An arginine on the transposase from transposon Tn916 meets a cluster of acidic side chains from the third helix of an 82-residue minibinder. Around it lie further basic residues, histidines, tyrosines and exposed backbone.

Target sequence: MLILTNRNHKTGGKYPKDDFPSPIVEGHQSARENNMPRPSKTLSDACQSWLKSCERNELERSTMKAYRSHARIHIEPKIGDLLLTTLSRGDVRDFMDDLVDNGVSLAQVKKIMVSLRAILTEAVEREWASHNVAAEIKVKRSARKDGKRVVVPTKHEIRSIIENAPASHRAMFITAIFTGMRISELRGLAWEAVDFDRKVIRVCQRADEYCEIGLPKSRAGTREIPMAPTVFSELSIWQKNAPESALGLVFPNSVGKVQNYSNIYNRVFKPMLVAEGIVGENGQAKFGIHALRHAAASLFIEQAWNPKKIQTLLGHASITMTMDVYGHLFENAEEDVSMFEKLDRELMDAGVSETLCMGFSPCG

Starting binder: SAKEEAKEELREAMEEFREKNDPDDPRVQELLSVLDELLAAPADDLGRIEGKLDEAEELTADIPGSLPVFRALMAFEQAFFS

Every structure and change in binding described here is a computational prediction, unconfirmed by measurement. Residues cited with numbers above 100, such as that arginine, R182, belong to the target; the rest are the binder's.

## Round 1: D54Y, A61F, D62Y

On helix 3, D54 hydrogen-bonds to S184, A61 touches A317, and D62 bonds to the R219 backbone. In the model, the triple aromatic variant looks like a far worse binder than the start. It cannot be placed reliably, perhaps because the rings crowd a closely fitted helix.

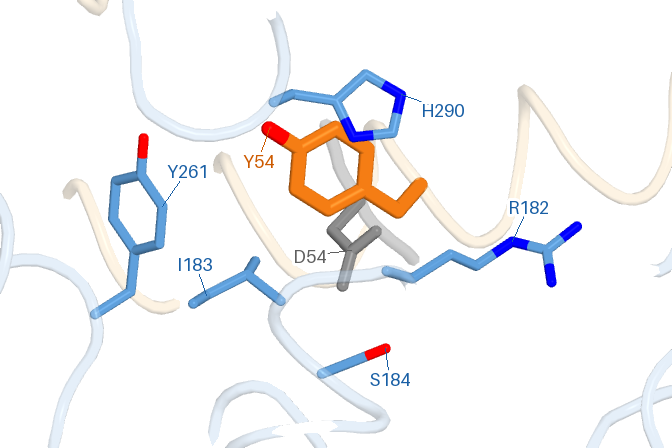
Binder swap D54Y beside target R182, S184 and H290, with the old side chain gray, the new one orange and target residues blue. Throughout, dashed lines are the polar contacts of just the one model drawn; the description keeps to bonds found in a majority of the models.

## Round 2: E9D, D54N

E9 on helix 1 grazes K148, while D54 lies against R182 and S184. For these swaps, the model expects binding to fall. D9 gains salt bridges to K110 and K148, but N54 loses the hydrogen bonds to S184, suggesting that a neutral amide cannot replace the carboxylate here.

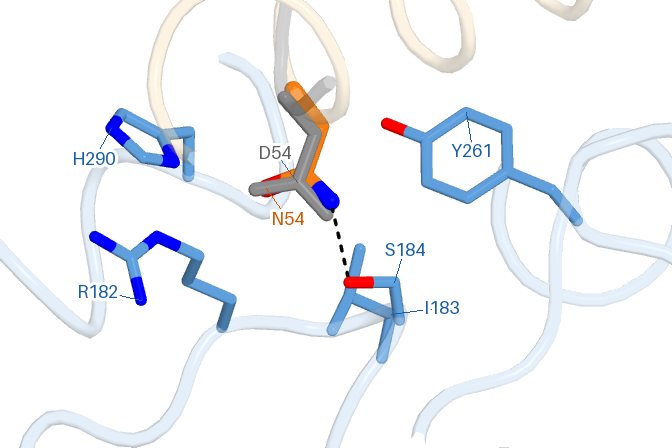
Binder swap D54N near target R182, I183 and S184.

## Round 3: E50D, A61E, F81S

E50 on helix 3 rests on Y261, A61 on A317, and F81 on helix 4 meets G288. This variant is predicted to bind worse. D50 hydrogen-bonds to Y261 and E61 pairs with R182 and R293, but E57 loses its own bridge to R182 and S81 hardly reaches the target. Losing the phenyl ring may outweigh the polar gains.

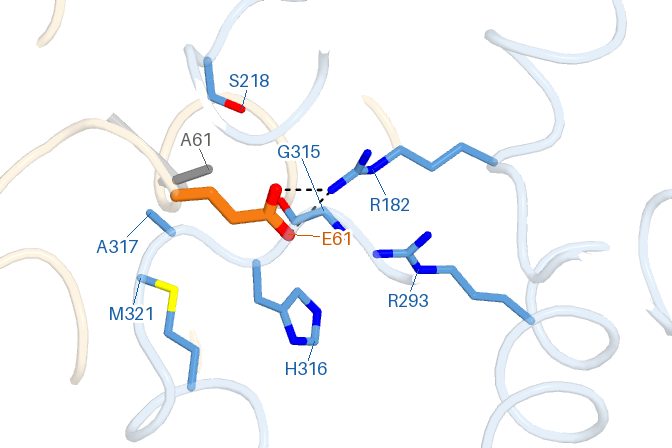
Binder swap A61E near target R182, R293 and H316, with the old binder overlaid on the new pose.

## Round 4: E12Y, L67W, E77T

E12 on helix 1 pairs with K110. On helix 4, L67 lies against M321 and D324, and E77 hydrogen-bonds to H294. Predicted binding deteriorates sharply. No dependable arrangement of the complex emerges, so contacts cannot show which swap is responsible.

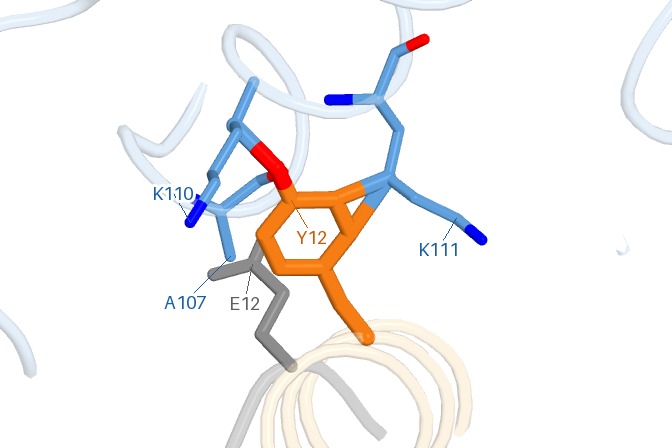
Binder swap E12Y near target A107, K110 and K111.

## Round 5: L46F, A61E, F81A

L46 on helix 3 touches Y265, A61 touches A317, and F81 makes a backbone hydrogen bond with G288. The modelled variant looks like a worse binder than the running best, still the starting design. F46 stays on Y265 and E61 pairs with R182, but A81 loses the G288 bond and D62 its bond to R219. As in round 3, shrinking residue 81 is a plausible cause.

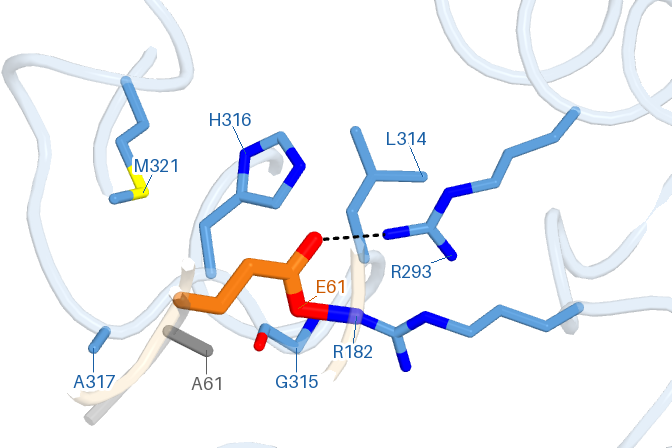
Binder swap A61E near target R182, H316 and M321.

## Round 6: L46P, D54E, P64E

L46 contacts Y265, D54 bonds to S184, and P64 sits in a loop without lasting target contact. The model expects binding to rise, and this variant becomes the running best.

P46 keeps the Y265 contact, and E64 stays free. E54 retains the S184 bonds and adds one to the I183 backbone, while E50 gains a bond to H290. The extra methylene probably brings the carboxylate closer to the backbone NH groups, though its effect is not isolated.

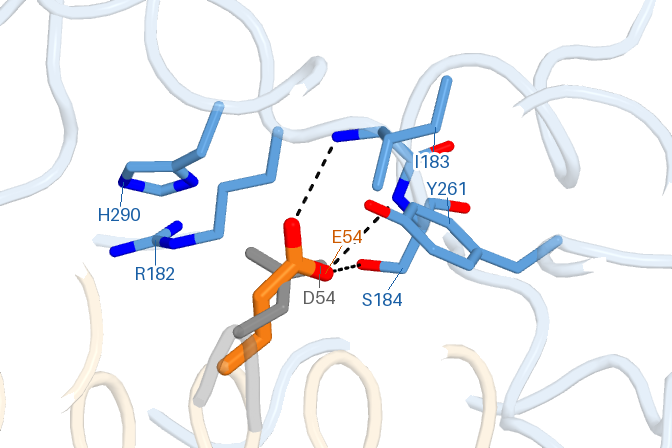
Binder swap D54E near target R182, I183 and S184.

## Round 7: G51F, P68V, Q78S

G51 on helix 3 only brushes R206 and E209. On helix 4, P68 has no steady partner, and Q78 contacts V150 and V151. This variant is predicted to bind better, and all three swaps carry forward.

F51 lies against D208, E209 and Y261, S78 bonds to the R149 backbone, and R48 gains a salt bridge to E209. Filling the space beside glycine with a ring may supply part of the gain.

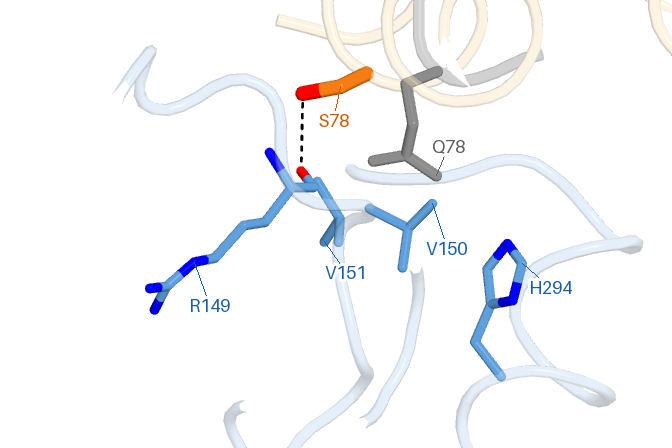
Binder swap Q78S near target R149, V150 and V151.

## Round 8: L59F, F70W, E77V

L59 on helix 3 touches K217, F70 on helix 4 covers M321 and V325, and E77 bonds to H294. Computed binding deteriorates greatly. The larger aromatics keep the same partners, whereas V77 loses H294. That missing hydrogen bond is a likely cause, although added bulk may contribute.

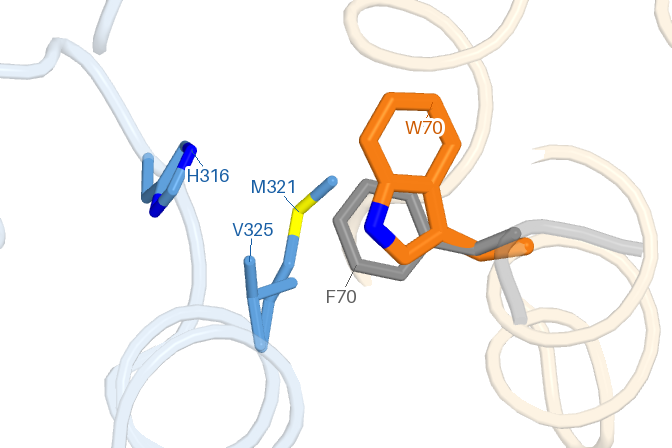
Binder swap F70W near target H316, M321 and V325.

## Round 9: V34T, E50D

V34 on helix 2 makes no steady target contact. E50 touches Y261, Y265 and G288 and bonds to the backbone of I289 and H290. In the model, this variant looks like a better binder than the running best and replaces it.

D50 keeps those backbone bonds and adds a hydrogen bond to Y261, while E54 gains one to H290. Since T34 stays off the target, the shorter acid is the likelier contributor. In round 3, its companions or the different background may have masked a benefit.

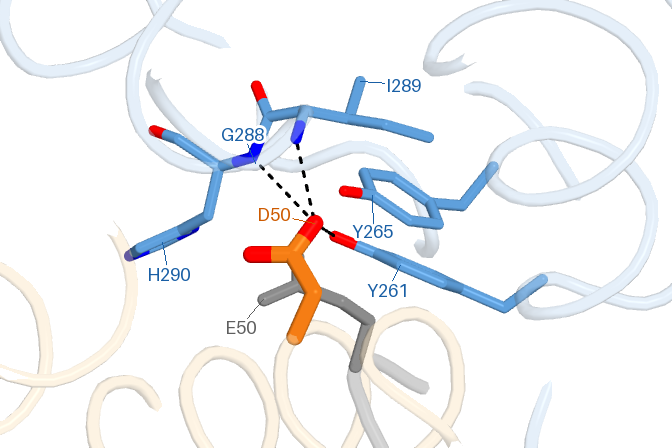
Binder swap E50D near target Y261, I289 and H290.

## Round 10: E54L, E58Y

E54 bonds to I183, S184 and H290. One turn along, E58 touches R182 and bonds to the K217 backbone. The model expects binding to fall steeply. L54 merely touches I183, and Y58 rests on R182 and R206 without the backbone bond. Leucine's side chain cannot accept hydrogen bonds, which probably explains much of the loss.

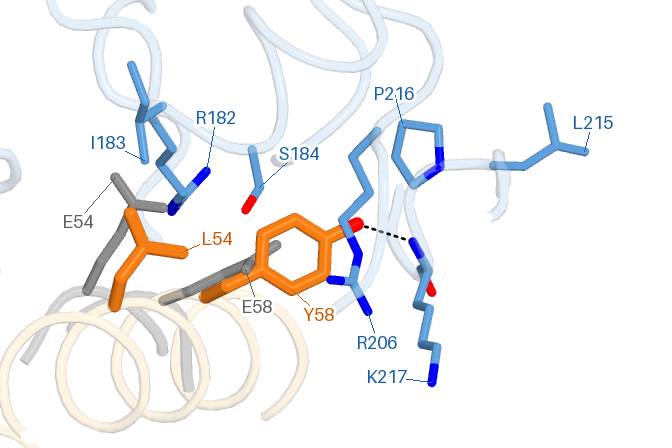
Binder swaps E54L and E58Y near target R182, S184, R206 and K217.

## Round 11: E9Q, E58W, F81M

E9 has no steady partner, E58 bonds to K217 despite the like charge of nearby E185, and F81 nestles against Y265, F287 and G288. This variant is predicted to bind worse. W58 spreads across R182, R206 and their neighbours and bonds to S218, while M81 keeps Y265. The new packing apparently fails to repay the loss of the acid, the phenyl ring, or both.

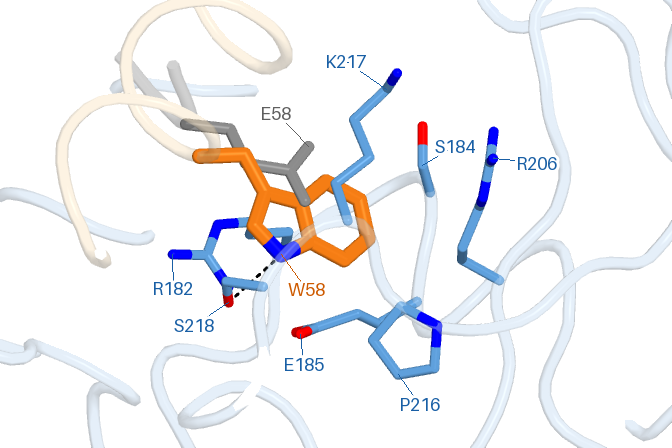
Binder swap E58W near target R182, R206 and S218.

## Round 12: E58Y, E77D

E58 lies against R182 and K217, and E77 against H294. Predicted binding deteriorates. Y58 keeps the K217 backbone bond this time, and D77 still bonds to H294 but no longer lies against it. Lost charge at 58 or shorter reach at 77 could be responsible.

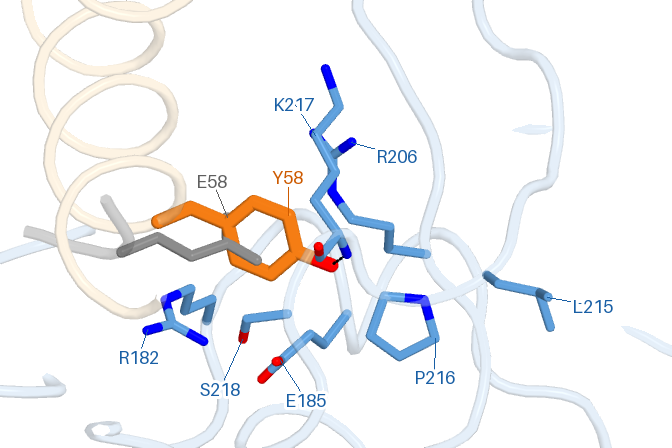
Binder swap E58Y near target R182, R206 and K217.

## Round 13: P46V, G47A, A61E

P46 touches Y265, neighbouring G47 skims the same patch, and A61 shares a backbone hydrogen bond with A317. The modelled variant looks like neither a better nor a worse binder than the running best, which stays. V46 and A47 contact Y265, and E61 pairs with R182 and R293. Hydrogen bonds lost by R48, E54 and E57 may cancel these gains.

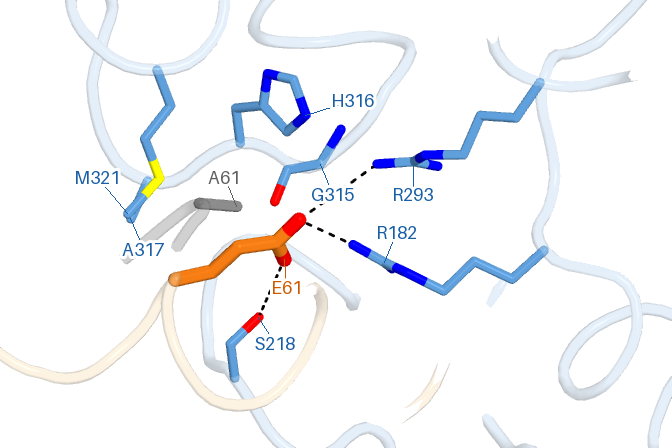
Binder swap A61E near target R182, S218 and R293.

## What the target wants

The best design comes from round 9 and is predicted to bind far better than the start. It carries V34T, L46P, E50D, G51F, D54E, P64E, P68V and Q78S.

Final binder: SAKEEAKEELREAMEEFREKNDPDDPRVQELLSTLDELLAAPADDPGRIDFKLEEAEELTADIEGSLVVFRALMAFESAFFS

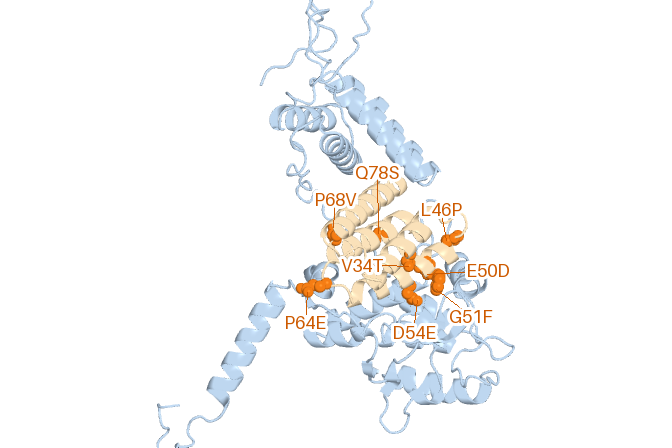
The final complex, with the target pale blue, the binder pale orange and side chains changed from the start as orange spheres.

The predictions favor an acidic face on helix 3, with each side chain matched in length to its partners. Aspartate at 50 reaches Y261 and nearby backbone, glutamate at 54 bonds to I183, S184 and H290, and glutamates at 57 and 58 flank R182. Phenylalanine at 51 adds packing beside them. On helix 4, they favor glutamate at 77 for H294 and phenylalanine at 81, with L67, F70 and M74 covering the patch around M321 and V325.

Because swaps always come in groups, these preferences remain inferences. The predictions argue against neutral residues at 54, aromatics at 58, shorter or nonpolar residues at 77, and removing the ring at 81. Extra salt bridges from position 61 bring no predicted gain in any combination tried.